Interviewer: What is the target, and where does the binder sit?

Designer: It is the chi subunit of DNA polymerase III from Alcaligenaceae. A 64-residue helical minibinder lies against one of its loops and the neighboring helices. All structures and binding effects here are predicted by computation, not measured in a laboratory.

Interviewer: The target sequence is: MVRIDFAFGAPDRLRMACQVVRKHYLAGRPLVVYTQDAQELARFDRLLWSFEPTAFIPHVLAGDPLAAESAVTLTSSLPTELPGGGATGLPPWLINLDAGCPPTAEGYERILEIVSDRDDDKQAARERWRQYQSAGHTLNAHDVSGRAAGSADSARPSR

The starting binder is: QENLSEEERRRRLRERAEYDPEARFQYAMFERRRRLVAAGASPEEMARLGRRAMREFRTGKPVQ

Modelled complex:
């Protein structure tokens, strides 16, 4: 059983995923980014290098000899070697960019889901939610819509 | 204030780079990316830089 966190209301799924990777990479969390769509994975790879001109997020594709030493790994297949990220010892989190659920949750502490406002994306996410729930995972939902864009000024330090 | 200018972020990163190899790598990448952005580099050029730099950093030697 794994903790599953859904972020709903993202304006752009891949760009929000870049911000999620940046946040957790800077916090020292090993990350695996998954989709079986090789073209989308290649698109995300390019975006992650360039989405913030002055931010640098080192990452490799699965199968790269450096994968075990990299904090962030992008993959089109699971299971894969878990990221080492300088041997932090922290369990990795999985960021799901696929339309379906990952084929396994083994080895991950959390799965992070990102859902844009597109109707097809929301419908696919509802189906993934159902599957996770049927499998007995712990589910949380977090609204990251337009209010998240302005939340820096209304920071409410609630847990 | 924690909203530091780009120049102040650069200076702090350079100071850390004197003793932290990861910060040294980040500082070198900060400078290279700034120059590419100023020259109008495409996302593809930024990605090529990132991939090349990743190999150089993890292998410990730049390719001549």
């Amino acid at each position: 059983m794994v903790r599953i966190d859904f972020a709903f209301g993202a304006p752009d799924r891949l760009r929000m995923a870049c911000q999620v990777v940046r946040k957790h990479y800077l916090a020292g969390r090993p990350l695996v980014v998954y989709t079986q769509d090789a073209q989308e994975l290649a698109r995300f790879d390019r975006l992650l290098w360039s989405f913030e001109p002055t931010a640098f997020i080192p990452h490799v594709l699965a199968g790269d000899p450096l994968a075990a030493e990299s904090a962030v790994t992008l993959t089109s297949s699971l299971p894969t070697e878990l990221p080492g990220g300088g041997a932090t010892g922290l369990p990795p989190w999985l960021i799901n960019l696929d339309a379906g659920c990952p084929p396994t949750a083994e080895g991950y502490e959390r799965i992070l889901e990102i859902v844009s406002d597109r109707d097809d994306d929301k419908q696919a996410a509802r189906e993934r939610w159902r599957q996770y729930q049927s499998a007995g995972h712990t589910l949380n939902a977090h609204d990251v819509s337009g209010r998240a864009a302005g939340s820096a000024d209304s920071a409410r330090p609630s847990r | 204030q924690e909203n530091l200018s780009e120049e102040e972020r650069r200076r702090r990163l350079r100071e850390r780079a004197e003793y932290d190899p990861e910060a040294r790598f980040q500082y070198a990448m900060f400078e290279r990316r700034r120059r590419l952005v100023a020259a109008g580099a495409s996302p593809e050029e930024m990605a090529r830089l990132g991939r090349r730099a990743m190999r150089e950093f993890r292998t410990g030697k730049p390719v001549q």

How does M29->I with G50->Q change binding?

Designer: It erodes predicted binding. The binder's M29, in helix 2, rests on target F56, while its G50, in helix 3, grazes target W49 and F56. The mutant has no reliable placement. Glutamine may crowd those rings, but neither mutation is isolated.

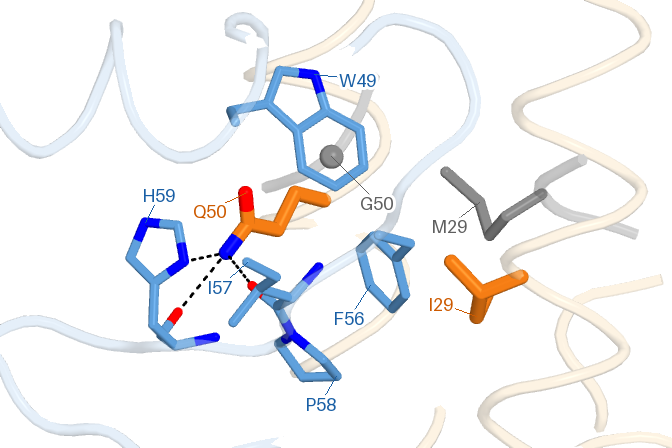
M29->I and G50->Q near target W49, F56 and P58, with old side chains gray, new ones orange and target residues blue. Throughout, dashed lines are the polar contacts of just the one model drawn; the text follows the consensus of the predictions, so the two can differ.

Interviewer: Is Q26->F with G50->Y expected to strengthen binding?

Designer: No, it is predicted to weaken it. The binder's Q26, in helix 2, hydrogen-bonds to the backbone of target F56, which a phenylalanine side chain cannot do, and tyrosine may not fit in glycine's place. The mutant's position is uncertain, and the start remains the working design.

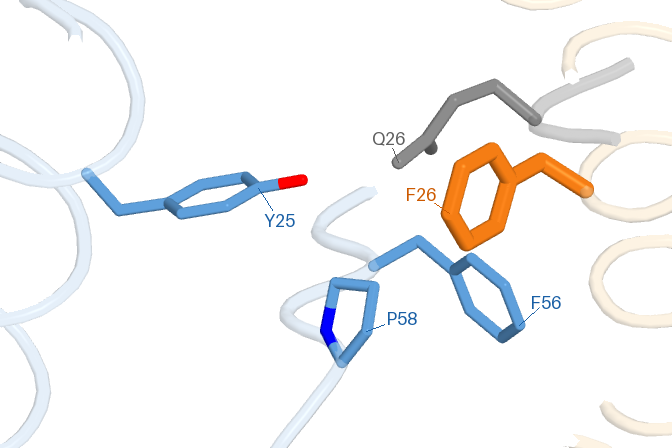
Q26->F near target Y25, F56 and P58.

Interviewer: Do F25->L, R32->H and E44->D loosen the binder's hold?

Designer: No, the predicted hold becomes firmer, and all three enter the working design. In helix 2, L25 keeps phenylalanine's contact with target F56, and position 32 has no steady partner before or after. In helix 3, D44 forms a salt bridge to target R46 that glutamate lacks. The binder's M54 and R55 also gain contacts with target H59 and L66. The bridge may help, but the credit belongs to the set.

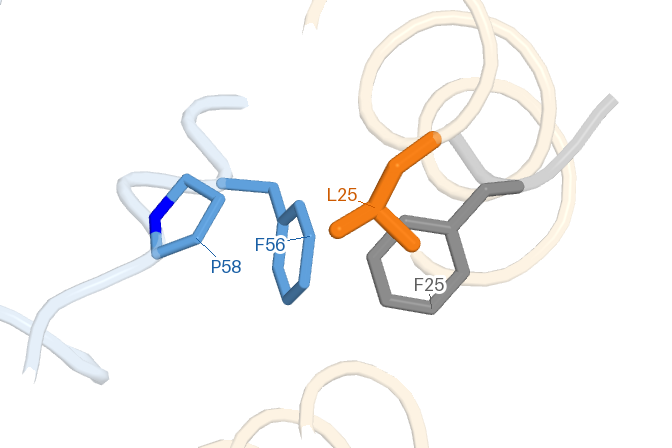
F25->L beside target F56 and P58.

Interviewer: Better, worse or a tie for Q26->Y, P43->D and R51->L?

Designer: Far worse, by prediction, with no dependable pose. The mutations replace Q26, with its bond to the target's F56 backbone, and two helix 3 residues: P43, which brushes target S50, and R51, which lies against target W49. Any of them could matter.

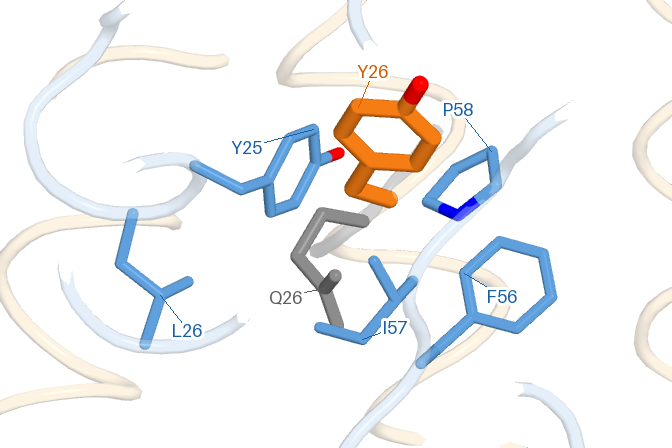
Q26->Y, overlaid on the earlier design's pose, near target Y25, L26 and F56.

Interviewer: What do E22->F, V37->R and G50->A do to binding?

Designer: They sharply erode predicted binding, leaving the placement unclear. In helix 2, E22 hydrogen-bonds to target Y25 and V37 sits against target P53. Phenylalanine cannot keep that bond, arginine brings charge to a nonpolar contact, and alanine adds bulk near target W49 and F56.

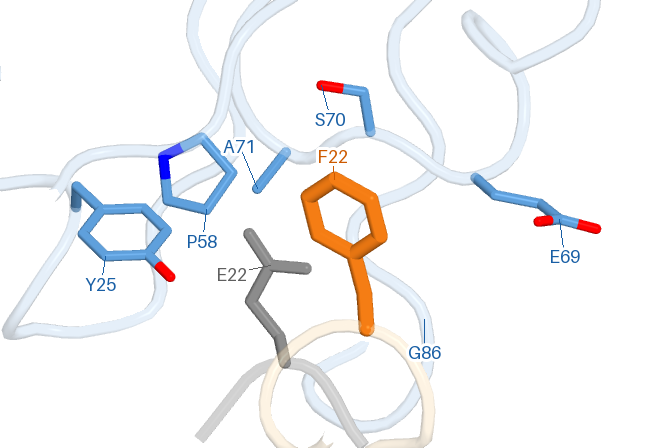
E22->F near target Y25, P58 and E69.

Interviewer: Is M29->I with G50->I predicted to strengthen binding?

Designer: No, it is expected to weaken it greatly. Branched isoleucines replace a flexible methionine on target F56 and a glycine beside target W49 and F56. Crowding is plausible, though there is no trustworthy pose to show it.

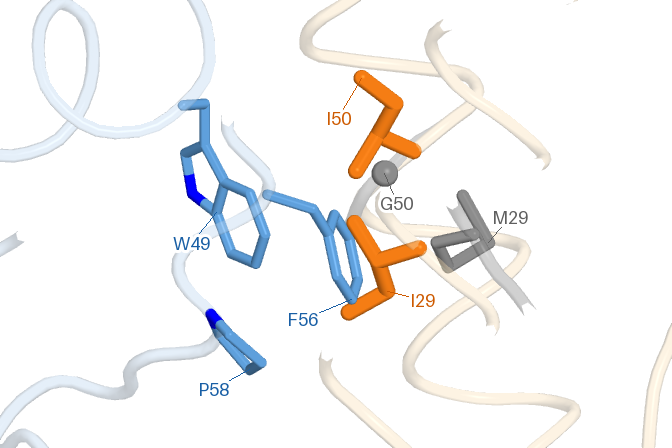
M29->I and G50->I, overlaid on the earlier design's pose, near target W49, F56 and P58.

Interviewer: Does R33->G reduce the hold on the target?

Designer: No, the modelled hold is firmer, and G33 joins the working design. From helix 2, arginine hydrogen-bonds to the backbone of target W49, E52, P53 and A55, whereas glycine only skims target P53 and F56. The binder shifts: its L25 and Q26 leave target F56, Q26 meets target Y25, and M29 gains target W49 and P58. I infer that removing the long side chain allows a fit worth more than the lost bonds.

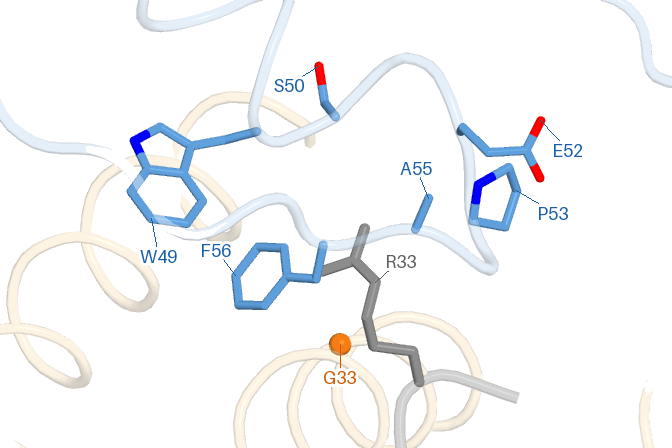
R33->G among target W49, E52, P53, A55 and F56.

Interviewer: How would you tag M54->W with R58->D: better, worse or tie?

Designer: Far worse in the prediction. In helix 3, M54 touches target W49, P58 and L66; tryptophan keeps only P58 of these and adds a hydrogen bond to target S70. Aspartate keeps arginine's contact with target L66, loses P65, and sits near target E69, where like charges may repel. The binder's F30 also loses target L26, A55 and F56.

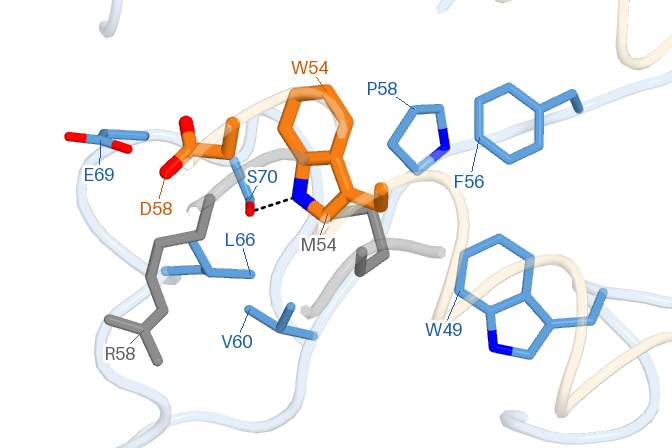
M54->W and R58->D near target W49, P58, L66, E69 and S70.

Interviewer: Briefly, how does D20->I change binding?

Designer: It greatly erodes computed binding, and no clear pose emerges. D20 lies in a binder loop with no steady target partner, so contacts don't explain this. Aspartate may support the loop's shape.

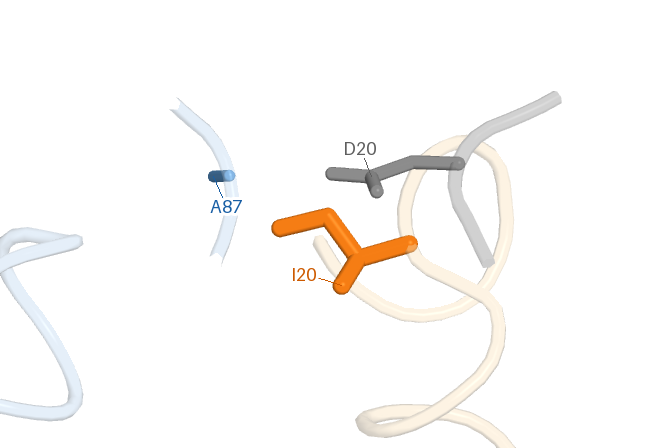
D20->I with target A87.

Interviewer: Are Q26->M and L36->F expected to strengthen binding?

Designer: No, they are predicted to weaken it greatly. In helix 2, Q26 leans on target Y25 and L36 on target F56. The mutant cannot be placed reliably, and either the lost amide or the bulkier ring could be responsible.

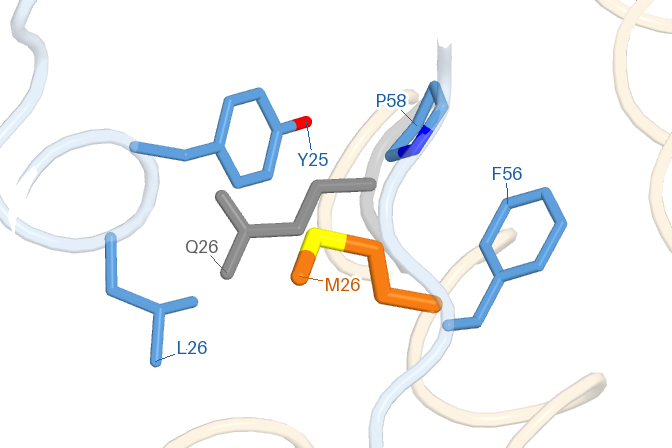
Q26->M near target Y25, L26 and F56.

Interviewer: Does E22->K with R58->T weaken the grip?

Designer: No, the predicted grip tightens, and both carry forward. E22 only brushes target Y25, G85 and G86 at this stage, and lysine has no steady contact. Threonine keeps target L66 and trades P65 for E69, while the binder's R34 gains target T54. A small, neutral side chain may suit that edge, though this pair cannot separate the effects.

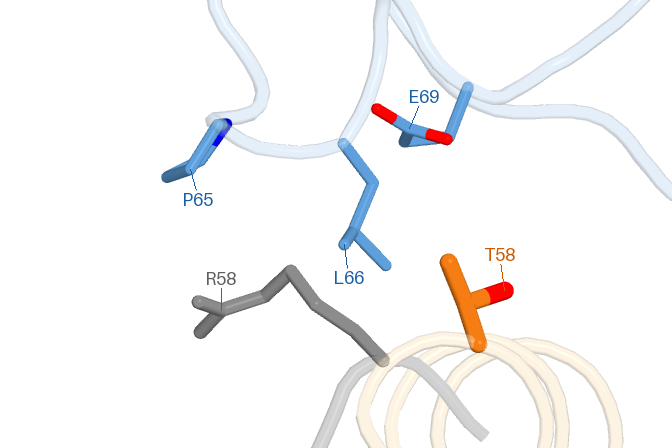
R58->T beside target P65, L66 and E69.

Interviewer: Is the mutant with Q26->M, A47->E and R51->V better, worse or tied?

Designer: Far worse, as modelled, with an unresolved pose. Q26 touches target Y25. In helix 3, A47 nestles against target R46 and W49, while R51 lies on that tryptophan and salt-bridges to target D45. Valine cannot make the bridge, and glutamate may be too large for alanine's spot.

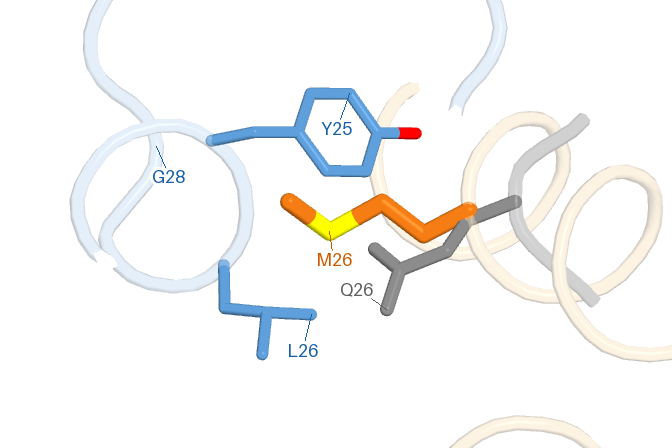
Q26->M, overlaid on the earlier design's pose, near target Y25, L26 and G28.

Interviewer: What happens to binding with M46->Q and M54->V?

Designer: Predicted binding falls steeply. These helix 3 methionines cover target S50 and F56, and target W49 and P58, respectively. Glutamine is more polar and valine shorter, so nonpolar packing may suffer, but the new contacts are uncertain.

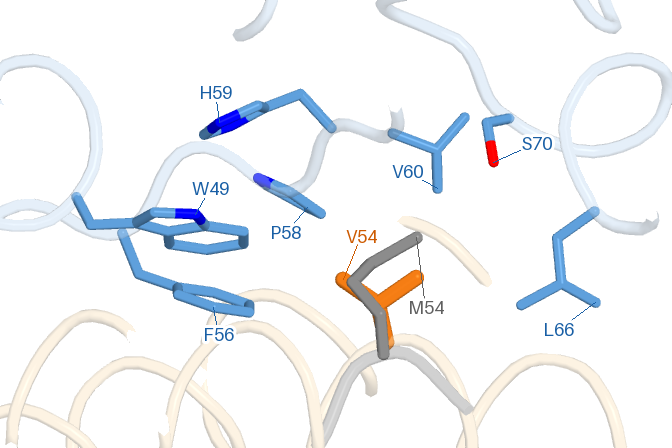
M54->V near target W49, P58 and V60.

Interviewer: Should we expect stronger binding from E6->H with A47->L?

Designer: No, expect much weaker binding. In helix 1, position 6 swaps contact with target T54 for a hydrogen bond to target R22. Leucine keeps alanine's partners, target R46 and W49, and adds D45. Yet the binder's L25 loses target P58, and its F30 loses target F56 and I57, so the local gains may cost packing elsewhere.

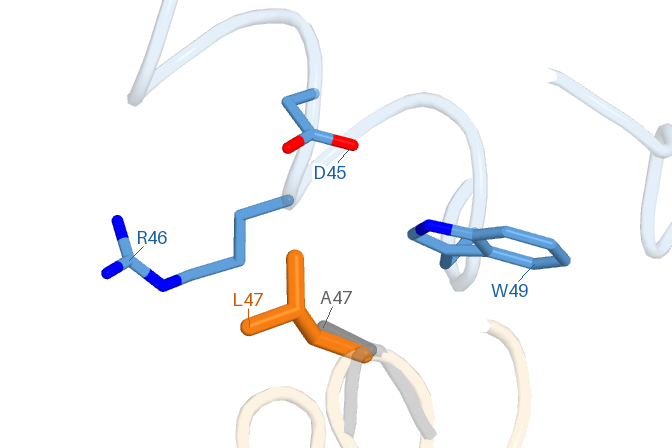
A47->L beside target D45, R46 and W49.

Interviewer: Do L36->Y and R55->K reduce the hold?

Designer: Yes, the computed hold is greatly reduced. Tyrosine stays on target F56, and lysine, in helix 3, rests on target L66, which arginine hardly reaches. But the binder's F30 loses target Y25, F56 and I57. Perhaps the larger ring nudges helix 2.

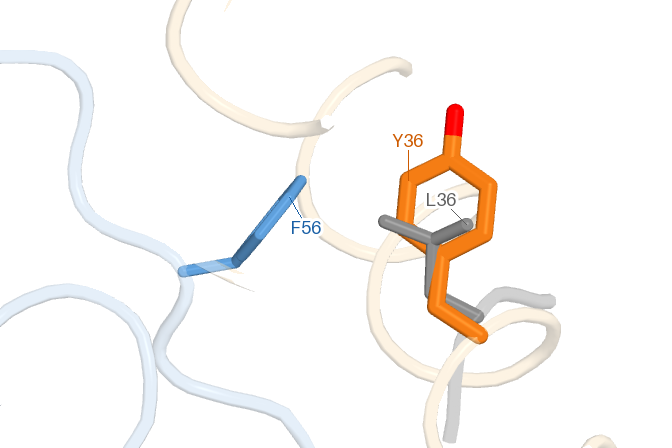
L36->Y beside target F56.

Interviewer: Better, worse or a tie for F30->Q?

Designer: Worse, by prediction. From helix 2, phenylalanine spans target Y25, L26, A55, F56 and I57, whereas glutamine merely grazes target L26, T54 and A55. The binder's M54 also loses target W49, and a new salt bridge from its R55 to target D64 does not compensate. This single mutation suggests that the patch prefers a large nonpolar side chain.

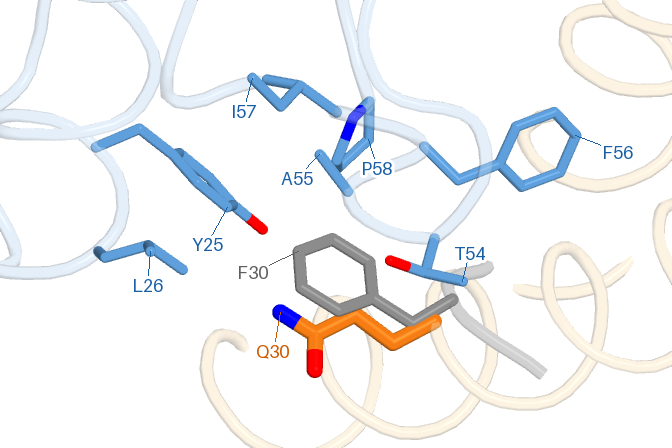
F30->Q among target Y25, L26, A55, F56 and I57.

Interviewer: How do Q26->E, G50->A and M54->Y affect binding?

Designer: They erode modelled binding severely. E26 turns a contact with target Y25 into a hydrogen bond and reaches target F56. A50 presses on target W49 and F56, which glycine only skims, and Y54 adds target F56 and a bond to S70. However, the binder shifts, pulling its M29 off target W49 and P58 and its L25 off P58. The added bulk may wedge helix 2 away.

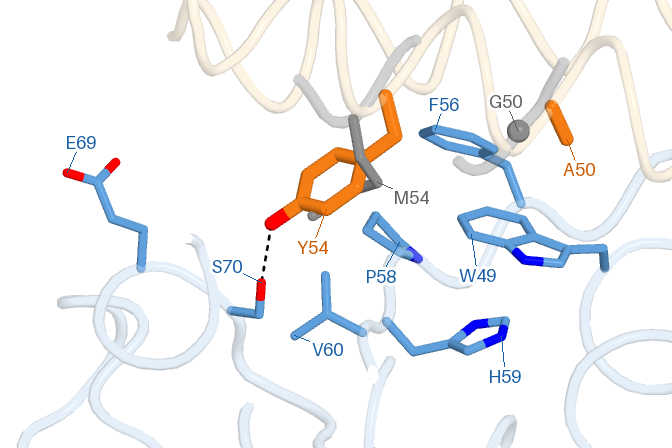
M54->Y and G50->A near target W49, F56, P58 and S70.

Interviewer: Is K22->E expected to strengthen binding?

Designer: No, it is predicted to weaken it, so lysine stays. Glutamate touches and hydrogen-bonds to target Y25, where lysine has no steady partner. Meanwhile the binder's F30, R34 and M54 lose target Y25, T54 and W49, respectively. This reversal isolates position 22 and suggests that lysine helps indirectly.

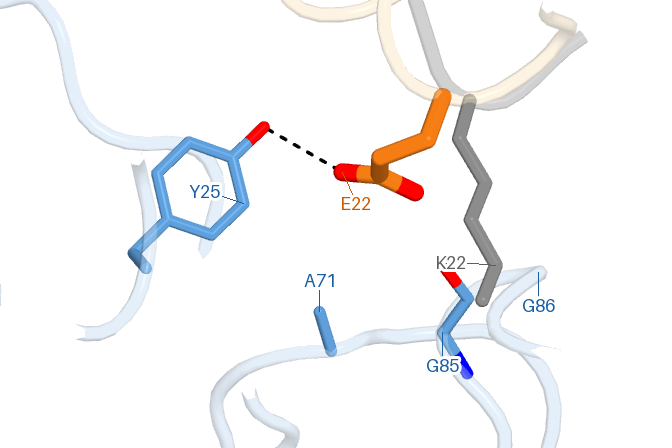
K22->E near target Y25, G85 and G86.

Interviewer: Do G33->R, G50->A and R51->Q loosen the hold?

Designer: Yes, the predicted hold drops greatly, with no convincing pose. Side chains replace two glycines that lie close to target F56, and glutamine cannot keep the salt bridge to target D45. Crowding and lost charge pairing may both contribute.

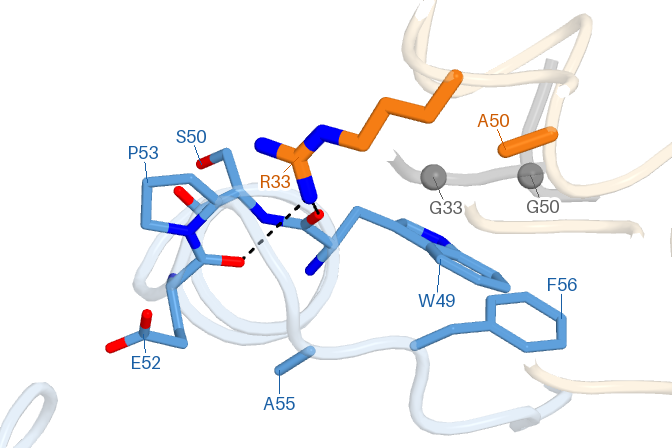
G33->R and G50->A near target W49, P53 and F56.

Interviewer: Which design comes out best overall?

Designer: The one carrying E22->K, F25->L, R32->H, R33->G, E44->D and R58->T. It is predicted to bind far better than the start, with a confidently modelled interface. Its sequence is: QENLSEEERRRRLRERAEYDPKARLQYAMFEHGRRLVAAGASPDEMARLGRRAMREFTTGKPVQ

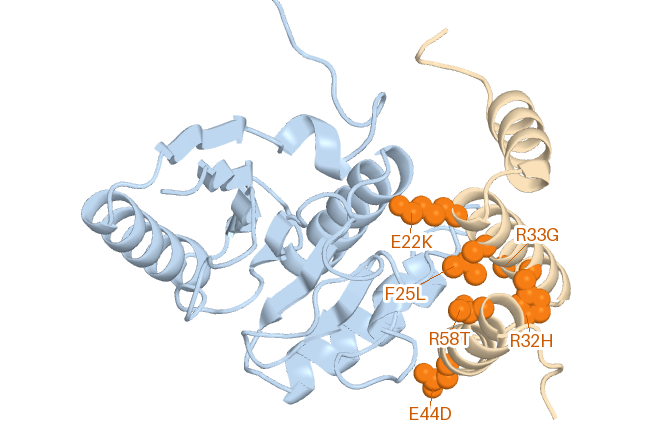
The whole final complex, with the target pale blue, the binder pale orange and side chains that differ from the start as orange spheres.

Interviewer: What does this target want from a binder?

Designer: The predictions favor nonpolar packing around the target's W49, F56 and P58. Binder helix 2 supplies L25, flexible M29, aromatic F30, L36 and V37, with polar Q26 against target Y25. Helix 3 supplies M46, small A47 and M54, flanked by positive R51 at target D45 and neutral T58 near target E69.

They also favor glycine at binder position 33, lysine over glutamate at 22 and aspartate over isoleucine at 20. Every mutant that replaces G50 or puts an aromatic ring at 36 or 54 fares worse, though always alongside other mutations. The predictions argue against that extra bulk, against negative charge near target E69, and against gaining a hydrogen bond at the expense of the packing made by the binder's M29 and F30.